Two sequences define the system. The target was ribosomal protein L38e from a fungus, a component of the large ribosomal subunit, shown here as a sequence that may be only one domain of the protein. The binder was a nanobody, a single antibody domain that meets its target mainly through three loops, CDR1, CDR2 and CDR3. Residues in both chains are numbered sequentially along the sequence shown, not by an antibody scheme.

Target, L38e: MPREINDIKTFLEISRRKDASSARIKKNKATGQTKFKVRCQRYLYTLAVKDNDKAEKLKQSLPPSLTISETPKKNAKGKRVAKSS

Starting nanobody: QVQLVESGGGSVQAGGSLRLSCAASGTNFRRYTMGWFRQAPGKEREGVAALLVIFEITYYADSVKGRFTVSLDNAKNTVYLQMNSLKPEDTALYYCAAGSLPFYSIFDPSKYKYWGQGTQVTVSA

All structures were modelled, and every statement about better or worse binding is a prediction drawn from a score of the modelled interface; nothing was measured.

The site on L38e combined helical residues (Ile8, Lys9, Leu12, Arg16, Asp53, Lys54, Lys57, Leu58, Gln60 and Ser61) with loop residues (Asp51, Leu62, Pro63 and Pro64). It therefore offered greasy patches, several positive charges and a small acidic corner. In the starting model, binder Arg30 in CDR1 formed salt bridges with target Asp51 and Asp53, while binder Thr33 hydrogen-bonded to target Lys57. In CDR2, binder Ile54 and Phe55 lay over the lysine-rich helix, and binder Ile57 rested on Ile8 and Lys9. In CDR3, the backbone of binder Leu101 hydrogen-bonded to Lys57, and binder Pro102, Phe103 and Tyr104 touched Gln60, Arg16 and Pro64 respectively. Each variant below was built on the working design, the best-ranked design up to that point.

## Variant 1: p.Pro102Gly

This CDR3 substitution, p.Pro102Gly, was predicted to be helpful, and it was carried forward. Binder Pro102 had rested on target Gln60; Gly102 made only marginal contact with Gln60 and Ser61. The gains appeared next door, where the backbone of binder Phe103 hydrogen-bonded to Ser61 and binder Tyr104 reached Ser61 and Leu62. A likely reason is that glycine, small and flexible, let the neighbouring residues settle closer to the target.

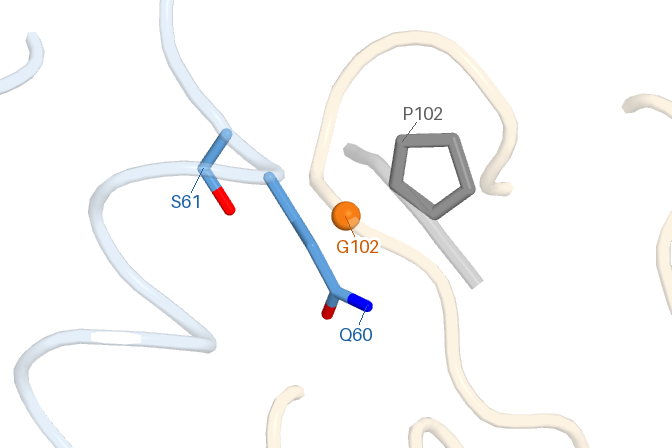
Close-up of p.Pro102Gly with target residues Gln60 and Ser61; the old side chain is gray, the new one orange and the target blue. Here and below, any dashes link polar atoms that lie close in one sampled model; the text goes by what most predictions agree on, which may be fewer bonds.

## Variant 2: p.Ser100Arg

Changing binder Ser100, also in CDR3, to arginine was predicted to be harmless: the variant ranked level with the working design, which was kept. Both side chains sat at the rim of the interface, with only slight contact to target Lys57 and Gln60. The long, charged arginine found no acidic partner there, which may be why it brought no predicted gain.

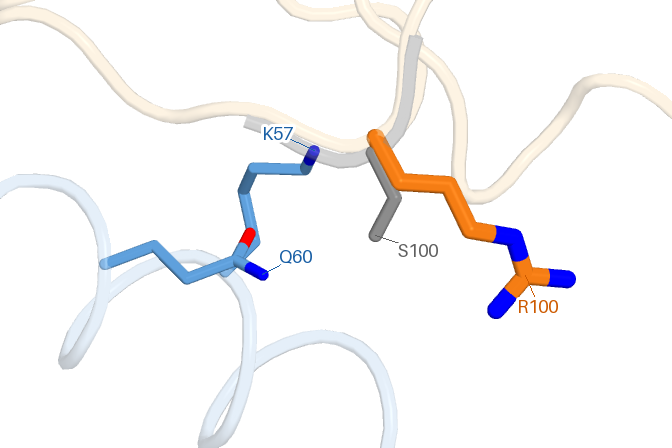
Close-up of p.Ser100Arg with target residues Lys57 and Gln60.

## Variant 3: p.Glu56Gly/p.Leu101Gly/p.Phe103Tyr

This triple substitution in CDR2 and CDR3 scored below the working design and was set aside. Binder residue 56 had no steady contact with the target before or after. Gly101 kept the backbone hydrogen bond to Lys57, and Tyr103 kept its contacts with Arg16 and Ser61 while adding a hydrogen bond to Arg16. Elsewhere, binder Arg31 lost a backbone hydrogen bond to Lys57 and Tyr104 lost its contact with Ser61. Those losses may have outweighed the new polar contact, but the three changes came together and none can be singled out.

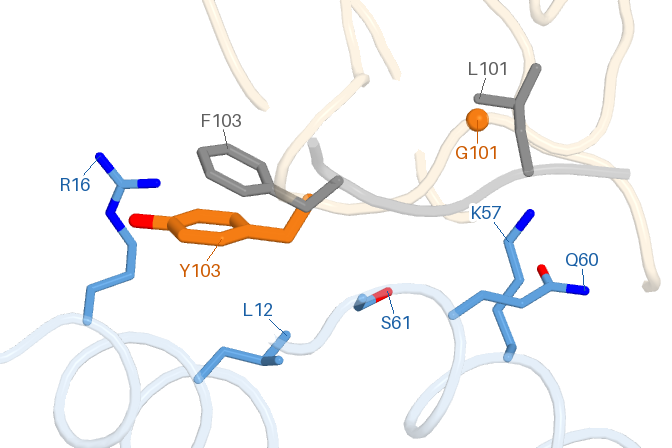
Close-up of p.Phe103Tyr and p.Leu101Gly with target residues Leu12, Arg16, Lys57, Gln60 and Ser61.

## Variant 4: p.Ser100Glu/p.Leu101Ser

With glutamate at binder position 100 and serine at 101, the pair was predicted to destabilize the complex, and the working design stood. Glu100 lay only loosely against target Lys57, having lost Ser100's slight contact with Gln60. Ser101 preserved the backbone hydrogen bond to Lys57, as expected of a bond that does not use the side chain. Binder Arg31 no longer rested on Asp53, and the backbone bond from Phe103 to Ser61 disappeared. An acidic residue near a lysine might have been expected to help, so the result probably reflects the contacts lost nearby, though the share of each substitution is unknown.

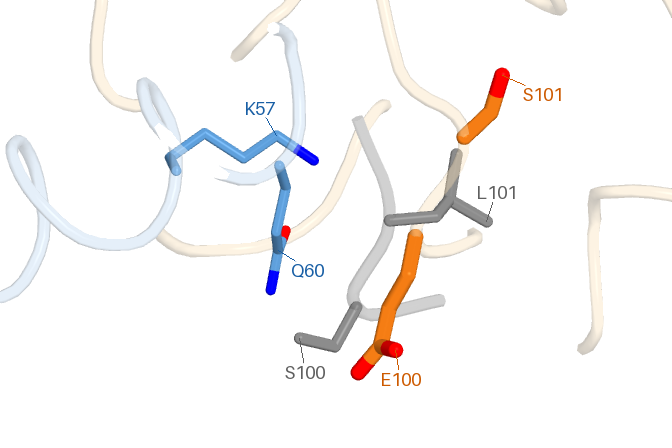
Close-up of p.Leu101Ser and p.Ser100Glu with target residues Lys57 and Gln60.

## Variant 5: p.Leu52Tyr/p.Phe103Ile

Here a CDR2 leucine became tyrosine and a CDR3 phenylalanine became isoleucine. The variant ranked worse than the working design and was not adopted. Tyr52 gained contact with target Lys57 and Ser61, where Leu52 had only grazed Ser61. Ile103, however, kept Arg16 alone, losing both the packing against Ser61 and the backbone hydrogen bond to it. The larger surface of Tyr52 apparently did not make up for the weakened hold on Ser61, although the pair was never separated.

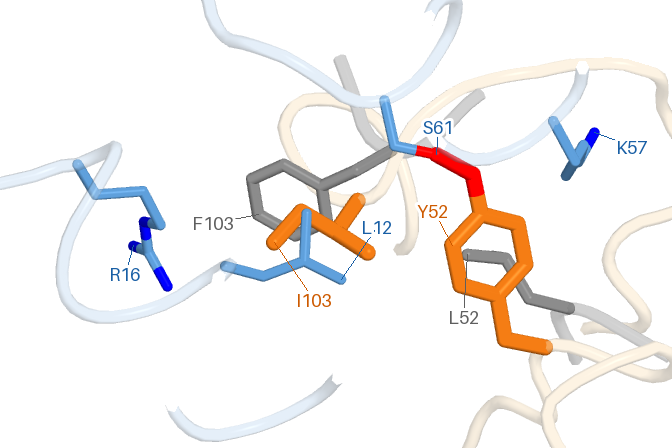
Close-up of p.Phe103Ile and p.Leu52Tyr with target residues Leu12, Arg16, Lys57 and Ser61.

## Variant 6: p.Ile54Pro/p.Phe55Ser/p.Tyr104Ser

These three substitutions struck both CDR2 and CDR3, and together they carried a large predicted loss; the working design was retained. Binder Ile54 had covered Asp53, Lys54 and Lys57, Phe55 had covered Ile8, Lys54, Lys57 and Leu58, and Tyr104 had spanned Arg16 and the stretch from Ser61 to Pro64. The model could not place the variant on the target with confidence, so its new contacts cannot be described. Removing two large hydrophobic side chains and a tyrosine at once plausibly left too little buried surface, but the loss cannot be divided among them.

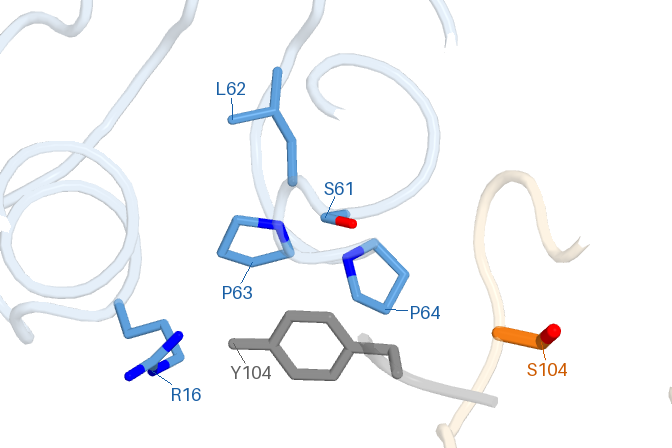
Close-up of p.Tyr104Ser, laid onto the earlier design's pose, with target residues Arg16, Ser61, Leu62, Pro63 and Pro64.

## Variant 7: p.Arg31Lys/p.Ile54Arg

Lysine in place of binder Arg31 in CDR1, joined with arginine in place of Ile54 in CDR2, was predicted to be severely harmful, so neither was carried forward. Arg31 had paired with target Asp53 through a salt bridge and bonded to Lys57 through its backbone. Ile54 had lain against Asp53, Lys54 and Lys57. Again no reliable placement emerged. Lys31 retained the positive charge, so the more obvious suspect is Arg54, a new positive charge set beside two target lysines; the pairing leaves this unproven.

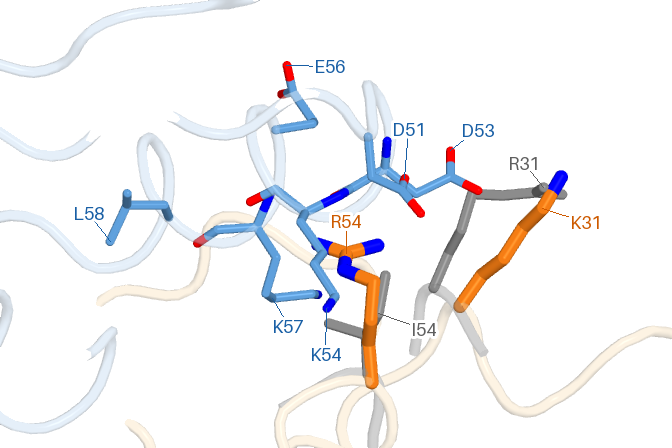
Close-up of p.Ile54Arg and p.Arg31Lys, laid onto the earlier design's pose, with target residues Asp51, Asp53, Lys54, Glu56, Lys57 and Leu58.

## Variant 8: p.Tyr104Ile

Replacing binder Tyr104 alone with isoleucine gave a predicted loss, and the tyrosine stayed. Tyr104 had touched target Arg16, Ser61, Leu62, Pro63 and Pro64; Ile104 held on to Pro63 only. Isoleucine is hydrophobic but smaller and not aromatic, so it probably could not cover the same stretch of loop.

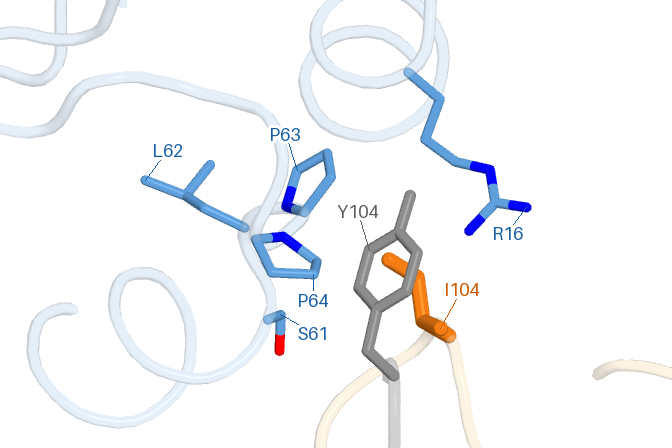
Close-up of p.Tyr104Ile with target residues Arg16, Ser61, Leu62, Pro63 and Pro64.

## Variant 9: p.Ile57Leu/p.Ser100Arg

This pair joined a leucine at CDR2 position 57 to the arginine already tried at position 100. It scored above the working design and replaced it. Leu57 rested on target Lys9 just as Ile57 had, and Arg100 still made only slight contact with Lys57 and Gln60. Binder Thr33 regained a hydrogen bond to Lys57. Because p.Ser100Arg alone had made no difference, the predicted gain more likely came from leucine, perhaps through a better fit of its differently branched side chain, though a joint effect remains possible.

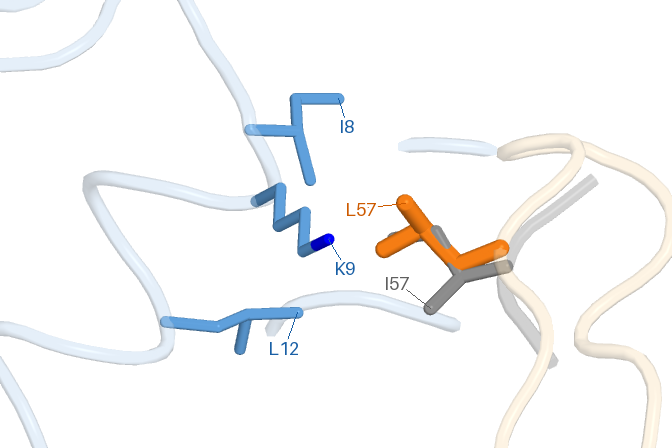
Close-up of p.Ile57Leu with target residues Ile8, Lys9 and Leu12.

## Variant 10: p.Phe103Leu

Leucine at binder position 103 was predicted to stabilize the complex, and it entered the working design. Phe103 had packed against target Arg16 and Ser61; Leu103 gave up Arg16 but kept both Ser61 and the backbone hydrogen bond to it. The aromatic ring's contact with Arg16 seems to have been dispensable, and a more compact hydrophobic side chain may simply have suited the small serine better.

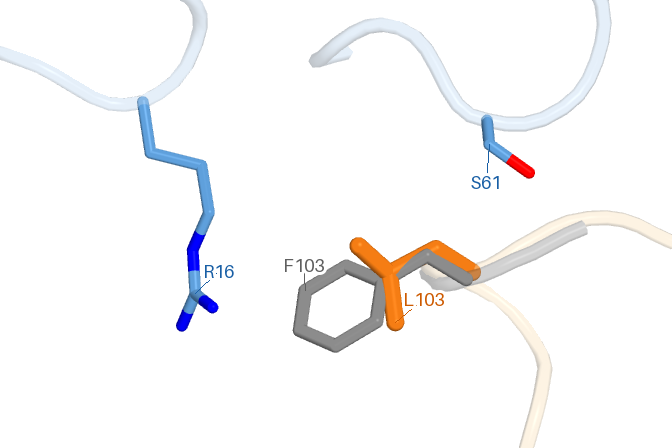
Close-up of p.Phe103Leu with target residues Arg16 and Ser61.

## Variant 11: p.Ile54Asn

Asparagine at binder position 54, tested by itself, ranked far worse than the working design and was rejected. Ile54 had covered target Asp53, Lys54 and Lys57, whereas Asn54 touched Lys54 alone. Binder Arg30 also lost its salt bridges with Asp51 and Asp53, and Arg31 its backbone bond to Lys57. New contacts from Leu52 to Lys57 and from Phe55 to Leu12 did not compensate. Asparagine is polar and shorter than isoleucine, so it likely gave up the hydrophobic cover that helped hold CDR1 and CDR2 in place.

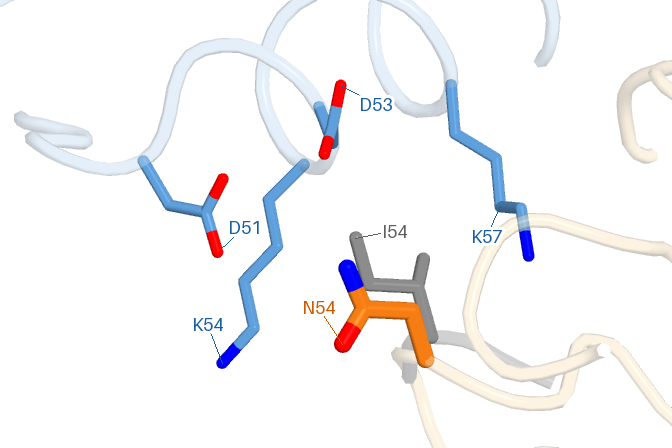
Close-up of p.Ile54Asn with target residues Asp51, Asp53, Lys54 and Lys57.

## Variant 12: p.Leu57Ile/p.Leu103Tyr

This variant restored isoleucine at position 57 and placed tyrosine at 103. It was predicted to be harmful, and both leucines were kept. Ile57 still lay on target Lys9. Tyr103 kept its hold on Ser61, backbone bond included, and added contact with Arg16. The listed contacts thus grew while the ranking fell, so they do not explain the result, and the pair alone does not show which change mattered.

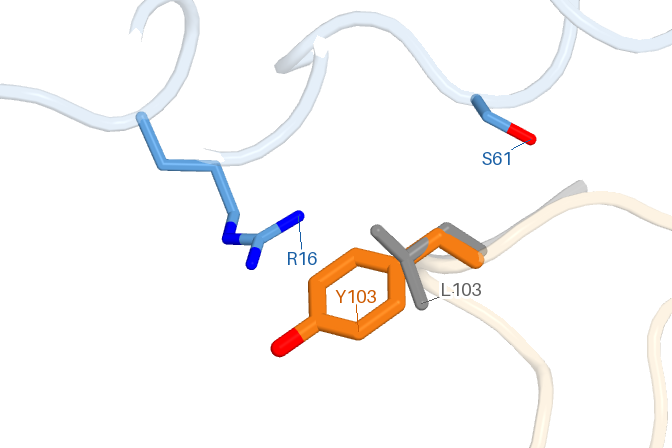
Close-up of p.Leu103Tyr with target residues Arg16 and Ser61.

## Variant 13: p.Phe107Leu

At position 107 in CDR3, exchanging phenylalanine for leucine made no real difference to the predicted ranking, and the working design was unchanged. Neither side chain had a steady contact with the target, which fits a neutral outcome.

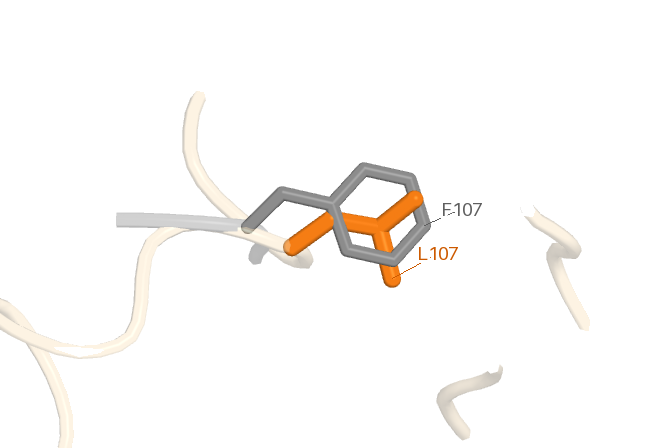
Close-up of p.Phe107Leu, with no target residue near enough to be drawn.

## Variant 14: p.Arg31Pro/p.Phe55Ala

Proline at CDR1 position 31 and alanine at CDR2 position 55 together brought a large predicted loss, and neither was kept. Arg31 had supplied a salt bridge to target Asp53 and a backbone bond to Lys57, and Phe55 had covered Ile8, Lys54, Lys57 and Leu58. The variant had no trustworthy placement on the target. Proline cannot carry arginine's charge and alanine cannot replace a phenyl ring's bulk, so both probably contributed, in unknown proportion.

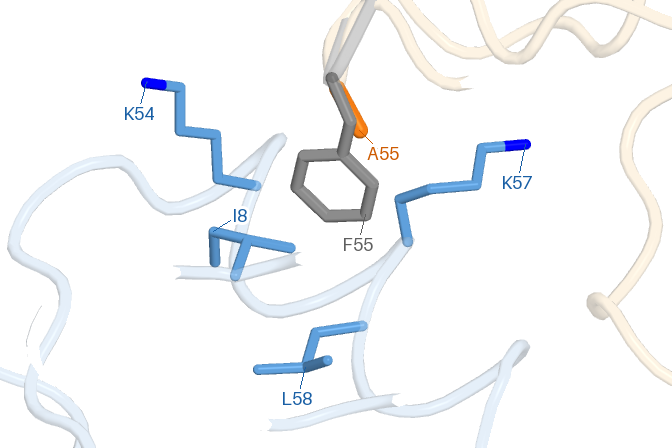
Close-up of p.Phe55Ala, laid onto the earlier design's pose, with target residues Ile8, Lys54, Lys57 and Leu58.

## Variant 15: p.Leu103Tyr

Tyrosine at position 103, now without any change at 57, was again predicted to destabilize the complex, and Leu103 remained. Tyr103 packed against target Arg16 as well as Ser61 and kept the backbone hydrogen bond. This substitution was therefore unfavourable in its own right. The extra contact did not pay, perhaps because the bulkier, polar-tipped ring fitted less comfortably than leucine.

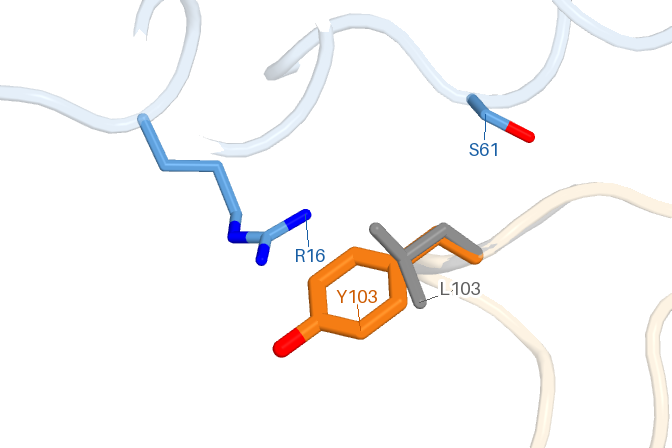
Close-up of p.Leu103Tyr with target residues Arg16 and Ser61.

## Variant 16: p.Arg100Met/p.Ser105Gly/p.Phe107Leu

This last triple substitution, all within CDR3, yielded a predicted gain and became the working design. Met100 made the same slight contact with target Lys57 and Gln60 as Arg100, and positions 105 and 107 had no steady contact either way. The hydrogen bond from binder Thr33 to Lys57 was lost, so the contacts do not account for the improvement. Since p.Phe107Leu had been neutral alone, the gain more likely lay with Met100, Gly105 or the combination; removing a positive charge near Lys57 is one possible reason.

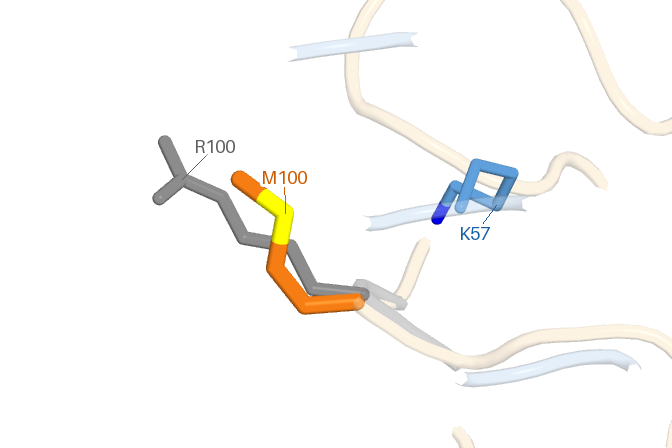
Close-up of p.Arg100Met with target residue Lys57.

## The final design

The best-ranked design was the product of Variant 16. It carried p.Ile57Leu, p.Ser100Met, p.Pro102Gly, p.Phe103Leu, p.Ser105Gly and p.Phe107Leu relative to the start, and was predicted to bind far better than the starting nanobody, with a confidently modelled interface.

Final nanobody: QVQLVESGGGSVQAGGSLRLSCAASGTNFRRYTMGWFRQAPGKEREGVAALLVIFELTYYADSVKGRFTVSLDNAKNTVYLQMNSLKPEDTALYYCAAGMLGLYGILDPSKYKYWGQGTQVTVSA

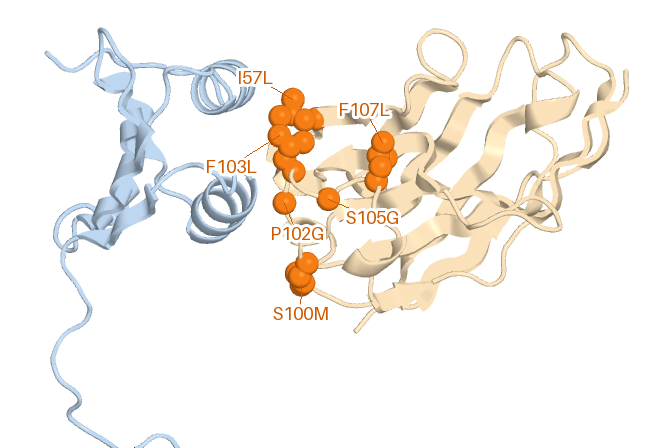
The whole final complex, with the target pale blue, the binder pale orange and the side chains that differ from the start as orange spheres.

## What this target wants from a binder

The predictions favoured a hydrophobic CDR2 against the lysine-bearing helix of L38e. Binder position 54 called for isoleucine: asparagine alone was strongly unfavourable, and proline and arginine failed in combinations. Phenylalanine at 55 appeared similarly important, although serine and alanine were tried there only alongside other changes. At 57, leucine seemed preferable to isoleucine, with modest certainty.

In CDR1, arginines at 30 and 31 suited the acidic corner formed by target Asp51 and Asp53. Position 31 was altered only in combinations, so its own weight is unresolved.

In CDR3, a broad aromatic residue was favoured at 104, where tyrosine spanned Arg16 and the loop from Ser61 to Pro64. Glycine was favoured at 102, and leucine at 103 outranked both phenylalanine and tyrosine. Position 101 met Lys57 through its backbone, which glycine and serine preserved, yet both appeared only in losing combinations, so leucine remains the cautious choice. Position 100 tolerated serine or arginine, and methionine was part of a favourable set.

The predictions advise against polar or additional positively charged side chains at 54, against shrinking 55 or 104, and against judging a substitution by added contacts alone, since Tyr103 touched more of the target than Leu103 and still ranked worse.